Side-chain edits to a nanobody against a WYL domain-containing protein

Target, a WYL domain-containing protein from Clostridia: MTGRKFEVAADFSLEDYLQNSLGIERGPQVYEVIIRFHRDQARWIKERQWHPGQVMEELPDGGLVLKMHLSGLQEVKRWVLSFGSRAEVLAPPELRREVAREAKELAALYDHI

Starting nanobody: EVQLVESGGGLVQPGGSLRLSCAASGFTFSSYGMAWFRQAPGKEREGVSGISLSSGSTYYADSVKGRFTISSDNAKNTVYLQMNSLRPEDTAVYYCARQVAETSLSLEEYLFAYWGKGTLVTVSS

Co-folded model of the target and the binder:
Amino acid sequence: MTGRKFEVAADFSLEDYLQNSLGIERGPQVYEVIIRFHRDQARWIKERQWHPGQVMEELPDGGLVLKMHLSGLQEVKRWVLSFGSRAEVLAPPELRREVAREAKELAALYDHI
Amino acid sequence: EVQLVESGGGLVQPGGSLRLSCAASGFTFSSYGMAWFRQAPGKEREGVSGISLSSGSTYYADSVKGRFTISSDNAKNTVYLQMNSLRPEDTAVYYCARQVAETSLSLEEYLFAYWGKGTLVTVSS
């Protein structure tokens, strides 16, 4: 099995990524979004600016916490899910619940493997 | 580097009192939420009490409300847990913890990634 390492160009940004997705919501940055990344993902995340005003903190276990204020949750939900189990939404609670529901439904599709 | 050091645990009789301290360093103390968690033998760790160091807002688990008081001394970078009217079911290792980020106070364990080594409280005759 060949694993493919995802690398993002140095000029990549979450804001640019979200703007390339249809339906990007604009408006006040009312959502405080906090995401914990597993140590295997942390270096890739740490080396990029994903959103203006982002805050990051390295964790004792080698992981990384990213905090952002966003105007919508749908694009960041897709982004977080793209990392699989290497990213966990810590806030807001509604985004965390949506990701948890999606993960549970995904697991059910593969139950018979 | 974030460090949290608990002290003040010990053996006490039911109905007695103890005061736990958590000395904190390595971060801007007044910007975060801090909490006490406890883990009794053979049980999962549970949140006990929390405090927002920026606002002074506090939270208590129902099982300790009215008996425990959380407070802070921001000049000393220290959080306290005053435990009164102790019961045998309060026996546990008590941990001081800091939230992973500046955010609203919550006692959900997944919001904490900085932990002390704990201090043992034993309530027994």

The site lies mainly on target strands, where nonpolar Ile34, Leu59, Val65 and Leu90 sit among charged Glu32, Glu57 and Lys67. The nanobody meets it chiefly through CDR3, its third binding loop, where every edit lies unless stated otherwise. Numbering is sequential along each chain and follows no antibody scheme. All structures and changes in binding are computed predictions, not measurements. Each design is built from and compared with the current lead, initially the starting nanobody.

Tyr110→Asn + Tyr114→Ala replaces two rings. Tyr110 rests against target Leu90 and Arg96, while Tyr114 covers target Glu57, Leu59 and Pro60 and hydrogen-bonds to Glu57 and the Glu58 backbone. The design underperforms heavily in silico. It has no reliably modelled position on the target, perhaps because so much aromatic surface is gone.

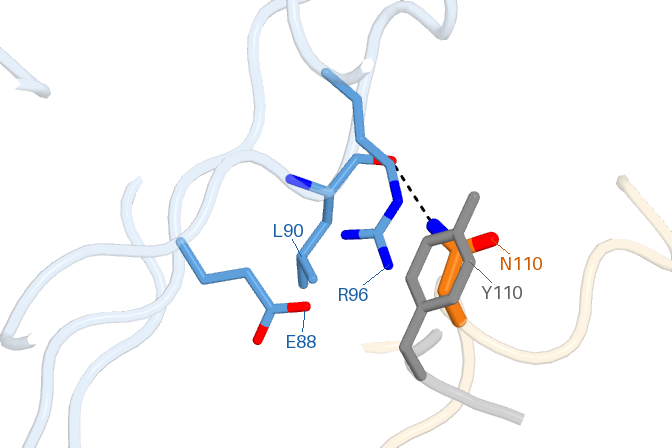
Tyr110→Asn, with the old side chain gray, the new one orange, and target Glu88, Leu90 and Arg96 blue. Only one of the repeated predictions is pictured each time, with dashes for its possible hydrogen bonds; the discussion ignores those that don't recur across predictions.

In Glu102→Lys + Ala113→Met, the original glutamate hydrogen-bonds through its backbone to target Lys67, and the alanine touches target Leu59. This pair underperforms. Lys102 keeps the bond and Met113 additionally reaches target Arg36, but binder Tyr110 loses its backbone hydrogen bond to that arginine. Crowding there, or positive charge near Lys67, may be responsible.

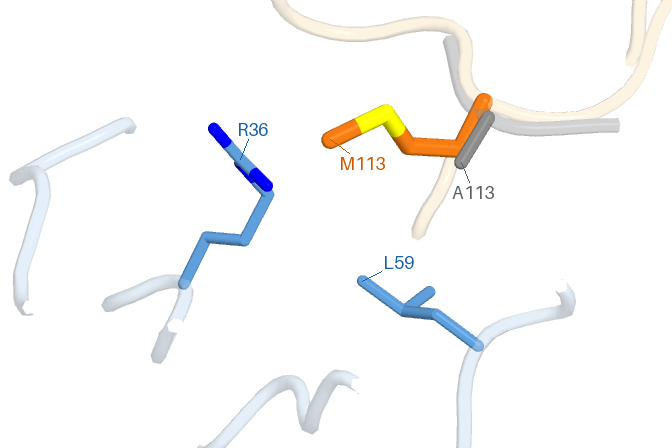
Ala113→Met beside target Arg36 and Leu59.

Phe112→Gly + Tyr114→Asp alters one ring that grazes target Arg36 and another that spans Glu57 to Pro60. The result underperforms by a wide margin, and no dependable complex emerges. Aspartate may repel target Glu57, and glycine may loosen the loop.

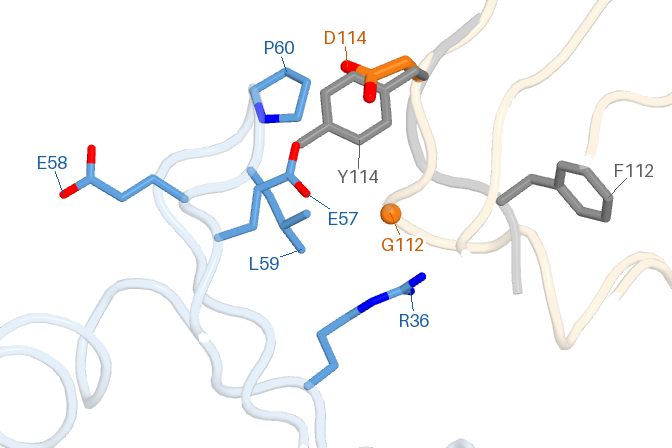
Phe112→Gly + Tyr114→Asp, overlaid on the earlier pose, with target Arg36 and Glu57 to Pro60.

Val100→Ala + Thr103→Ser trims a valine lying against target Val65 and Leu90, and a threonine that touches target Ile34 and hydrogen-bonds to Glu32. In silico, the design roughly matches the current lead and is not carried forward. Ala100 makes only glancing contacts, and Ser103 keeps just the hydrogen bond, suggesting that the lost packing matters little here.

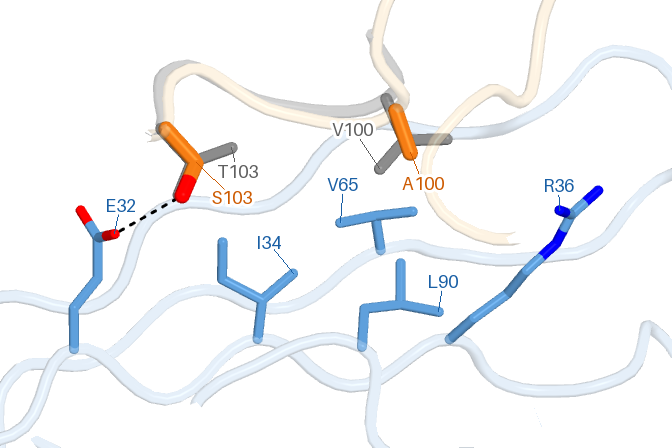
Val100→Ala + Thr103→Ser near target Glu32, Ile34, Val65 and Leu90.

Glu102→Leu + Tyr110→Glu changes the backbone partner of target Lys67 and the ring on target Leu90 and Arg96. It underperforms severely. The binder's placement is uncertain, but a carboxylate would plausibly be a poor neighbour for Leu90.

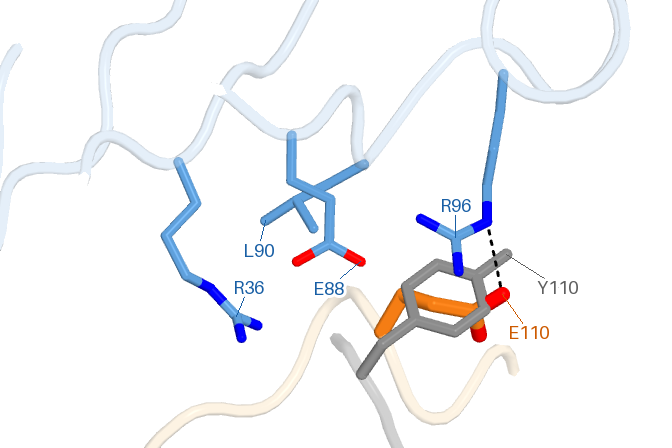
Tyr110→Glu with target Arg36, Glu88, Leu90 and Arg96.

Tyr32→Phe + Tyr114→Phe removes two hydroxyls. Binder Tyr32, in CDR1, only brushes target Glu57, whereas Tyr114 hydrogen-bonds to Glu57 and the Glu58 backbone. The design outperforms in silico and becomes the current lead. Phe32 stays marginal, and Phe114 still covers target Glu57, Leu59 and Pro60 without those bonds. They may not have repaid the cost of drawing the hydroxyl out of water, although neither edit is tested alone.

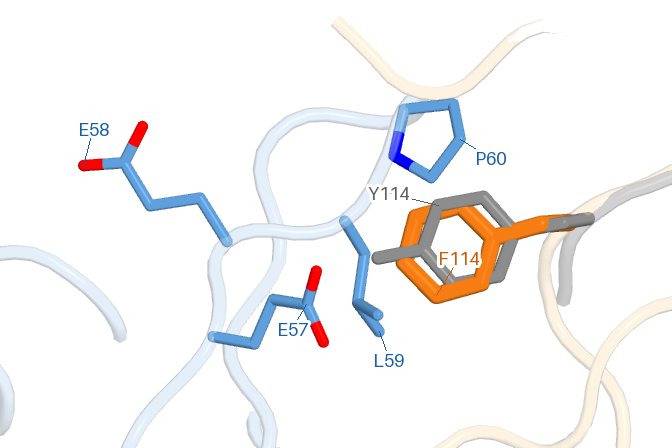
Tyr114→Phe against target Glu57, Glu58, Leu59 and Pro60.

Arg98→Ile + Ala113→Phe replaces the salt-bridge partner of target Glu57 and the methyl group on target Leu59. This design greatly underperforms the current lead. Ile98 finds no stable contact, Phe113 spreads onto target Arg36 and Leu90, and the binder shifts. Its Tyr110 gains a hydrogen bond to target Arg96, but Val100 loses its packing and Glu102 its bond to target Lys67. Both lost charge and added bulk could contribute.

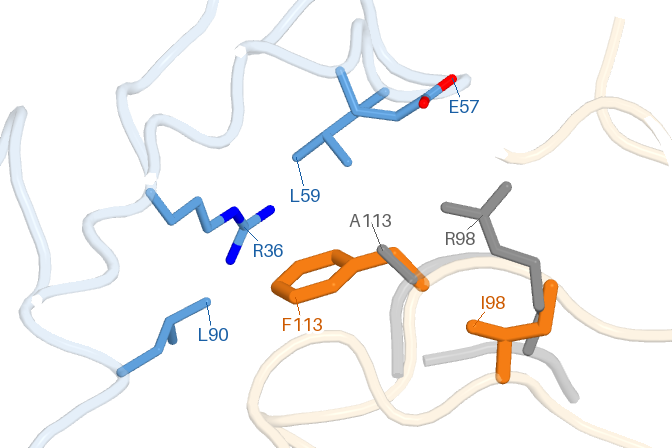
Arg98→Ile + Ala113→Phe among target Arg36, Glu57, Leu59 and Leu90.

Glu102→Tyr + Phe114→Tyr edits the residue bonded to target Lys67 and restores a hydroxyl to the ring on target Leu59 and Pro60. The combination underperforms. Tyr102 merely keeps the backbone bond and Tyr114 regains its hydrogen bonds, while binder Ala113 leaves Leu59. The extra bonds apparently bring no net benefit.

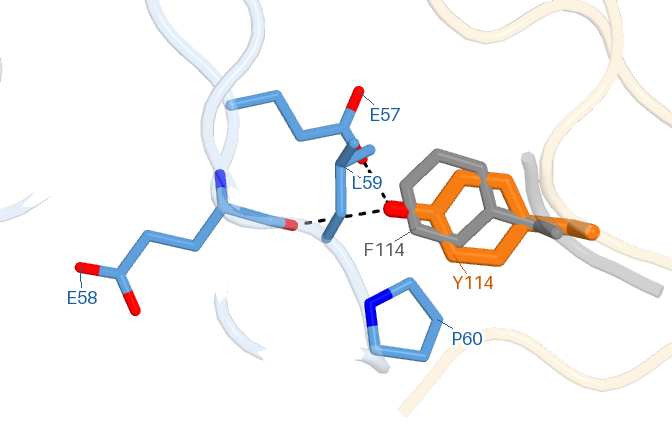
Phe114→Tyr beside target Glu57 to Pro60.

Ser104→Asp + Phe112→Asn changes residues that only skim target Glu32 and Arg36, respectively. In silico it underperforms sharply, with no trustworthy binding geometry. Such light contacts do not explain the loss; Phe112 may support the loop's shape, or Asp104 may repel Glu32.

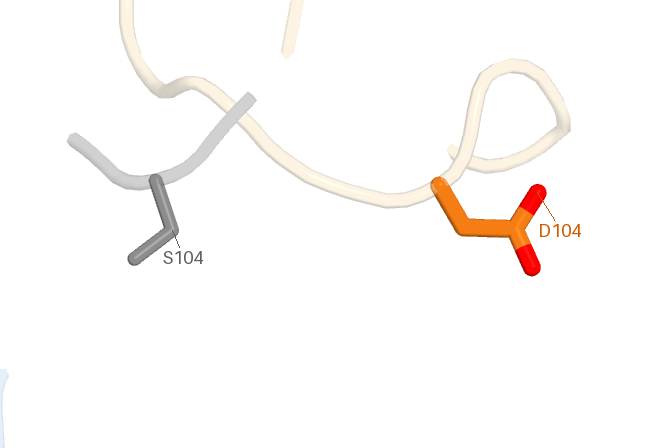
Ser104→Asp, overlaid on the earlier pose, with no target residue near enough to draw.

With Arg98→Thr + Tyr110→Arg, the edits fall on the bridge to target Glu57 and the ring against target Leu90 and Arg96. The design underperforms heavily and cannot be placed with confidence. Threonine cannot supply the charge pair, and Arg110 would likely be repelled by the target's nearby arginines.

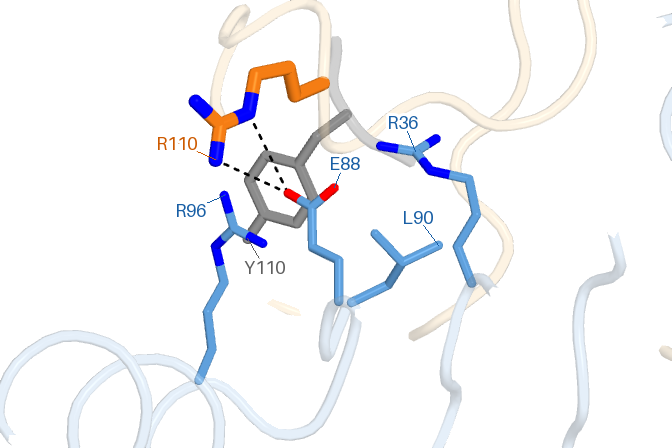
Tyr110→Arg near target Arg36, Glu88, Leu90 and Arg96.

Ala101→Gly + Tyr110→Met removes a methyl group from target Ile34 and swaps the ring on target Leu90 and Arg96 for a flexible chain. It underperforms by a large margin. Gly101 trades Ile34 for a backbone hydrogen bond to target Glu57, while Met110 keeps Arg96 and the bond to Arg36 but loses Leu90. Reduced nonpolar packing is a likely cause.

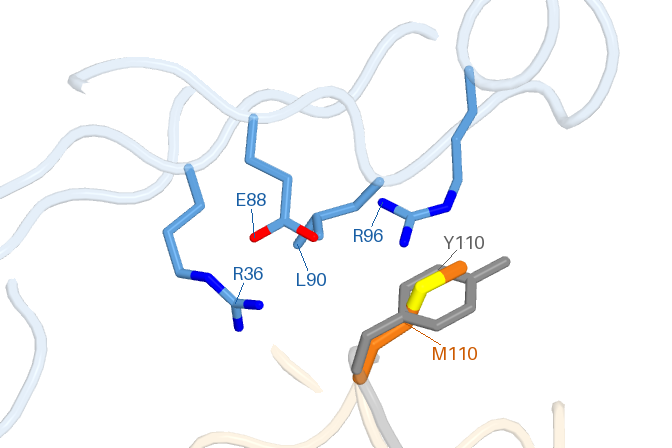
Tyr110→Met with target Arg36, Glu88, Leu90 and Arg96.

Arg98→Tyr + Phe114→Asp replaces both the charge paired with target Glu57 and the ring lying over it. The result severely underperforms in silico, and its orientation is unresolved. Removing a positive charge and adding a negative one beside a glutamate probably turns attraction into repulsion.

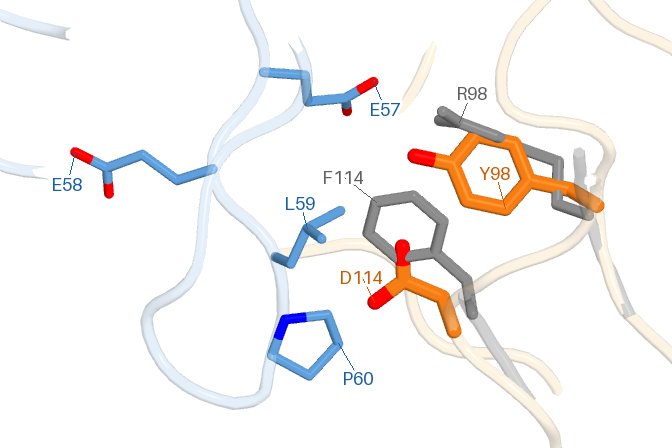
Arg98→Tyr + Phe114→Asp, overlaid on the earlier pose, with target Glu57 to Pro60.

In Thr103→Lys + Phe114→Tyr, the threonine contacts target Glu32 and Ile34, and the phenylalanine covers target Glu57, Leu59 and Pro60. This pair underperforms greatly. Lys103 forms a salt bridge with Glu32 and Tyr114 recovers its hydrogen bonds, but the Ile34 contact goes, as does binder Glu102's bond to target Lys67. The long lysine may displace the neighbouring backbone.

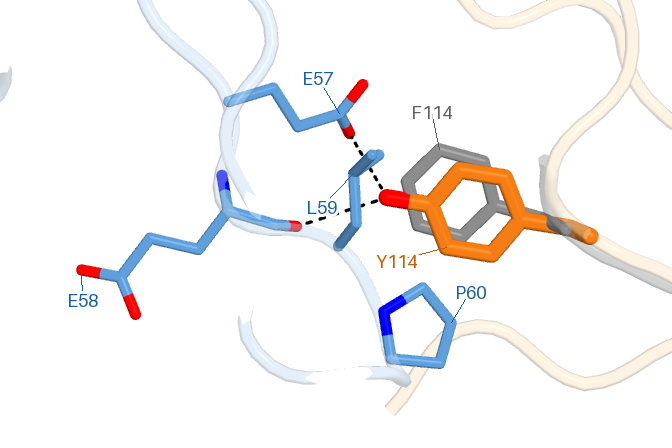
Phe114→Tyr alongside target Glu57, Glu58, Leu59 and Pro60.

Ala101→Asp + Glu102→Tyr changes adjacent residues, one touching target Ile34 and the other bonded through its backbone to target Lys67. The design outperforms in silico and takes over as the current lead. Asp101 forms a salt bridge with Lys67, and Tyr102 now lies across target Glu32, Ile34 and Ala91. Binder Val100 gains Ile34, while Thr103 leaves it and engages Glu32 more closely. Tyr102 made no such packing in its earlier pairing, so the edits may cooperate, with aspartate holding the lysine and freeing the ring.

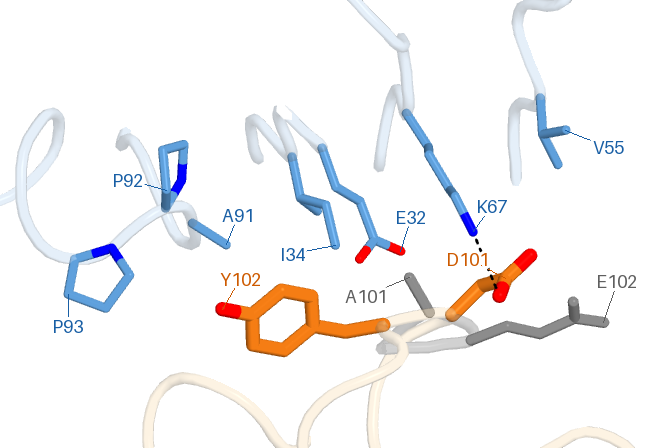
Ala101→Asp + Glu102→Tyr, with the old binder overlaid on the new pose, near target Glu32, Ile34, Lys67 and Ala91.

Thr103→Asn + Leu111→Thr alters the hydrogen-bond partner of target Glu32 and a leucine resting on target Leu90. It underperforms the current lead. Asn103 preserves the Glu32 contacts, but Thr111 hardly reaches Leu90, making lost hydrophobic packing the likelier explanation.

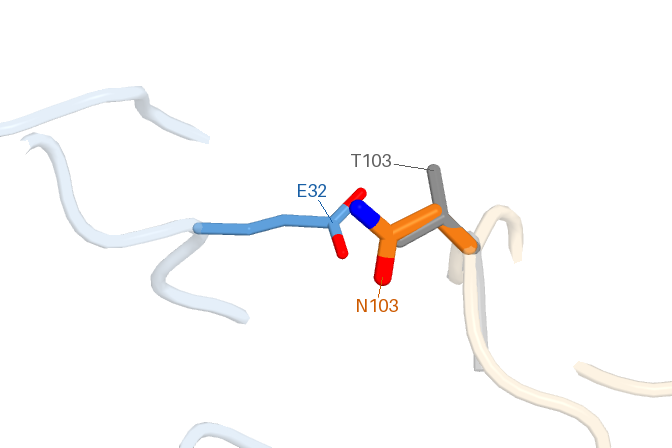
Thr103→Asn beside target Glu32.

Val100→Phe + Phe114→Asn enlarges the residue among target Ile34, Val65 and Leu90 and replaces the ring over target Glu57, Leu59 and Pro60. In silico, the design underperforms markedly. Phe100 loses Ile34, and Asn114 leaves Leu59 and only grazes the other two. A small amide probably cannot replace the ring, and position 100 may lack room for one.

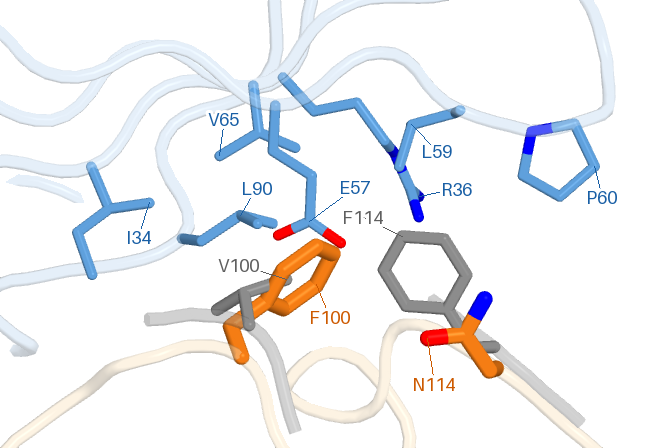
Val100→Phe + Phe114→Asn among target Ile34, Glu57, Leu59, Pro60, Val65 and Leu90.

The best design overall carries Tyr32→Phe + Ala101→Asp + Glu102→Tyr + Tyr114→Phe. It outperforms the starting nanobody in silico, and its interface is predicted with confidence.

Final sequence: EVQLVESGGGLVQPGGSLRLSCAASGFTFSSFGMAWFRQAPGKEREGVSGISLSSGSTYYADSVKGRFTISSDNAKNTVYLQMNSLRPEDTAVYYCARQVDYTSLSLEEYLFAFWGKGTLVTVSS

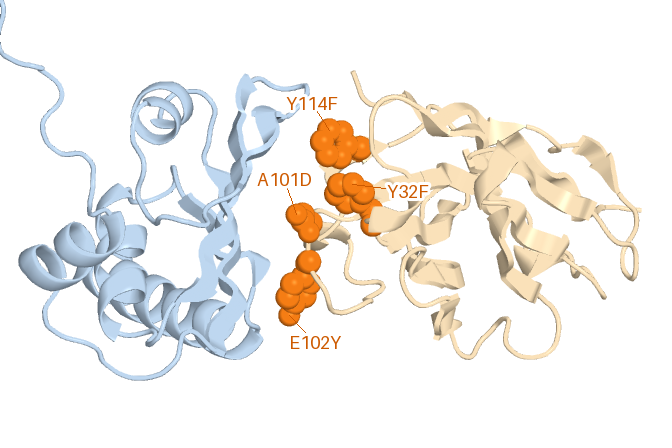
The final complex, with the target pale blue, the binder pale orange and the side chains that differ from the start as orange spheres.

For this target, the predictions favor a CDR3 that covers the nonpolar strand surface and complements the charges around it. Aromatic rings suit binder position 102 on target Ile34 and Ala91, position 110 on Leu90 and Arg96, and position 114 on Leu59 and Pro60, where designs with phenylalanine fare better than those with tyrosine. Binder Val100, Leu111 and a small Ala113 complete the packing. The favored polar pairs are binder Arg98 with target Glu57, Asp101 (alongside Tyr102) with target Lys67, and a short hydrogen-bonding residue at 103 with target Glu32.

The predictions disfavor losing Arg98 or the rings at 110, 112 and 114, adding bulk at 100 or 113, placing lysine at 102 or 103, and making 111 small and polar. Because all edits come in pairs, these single-position preferences remain inferences.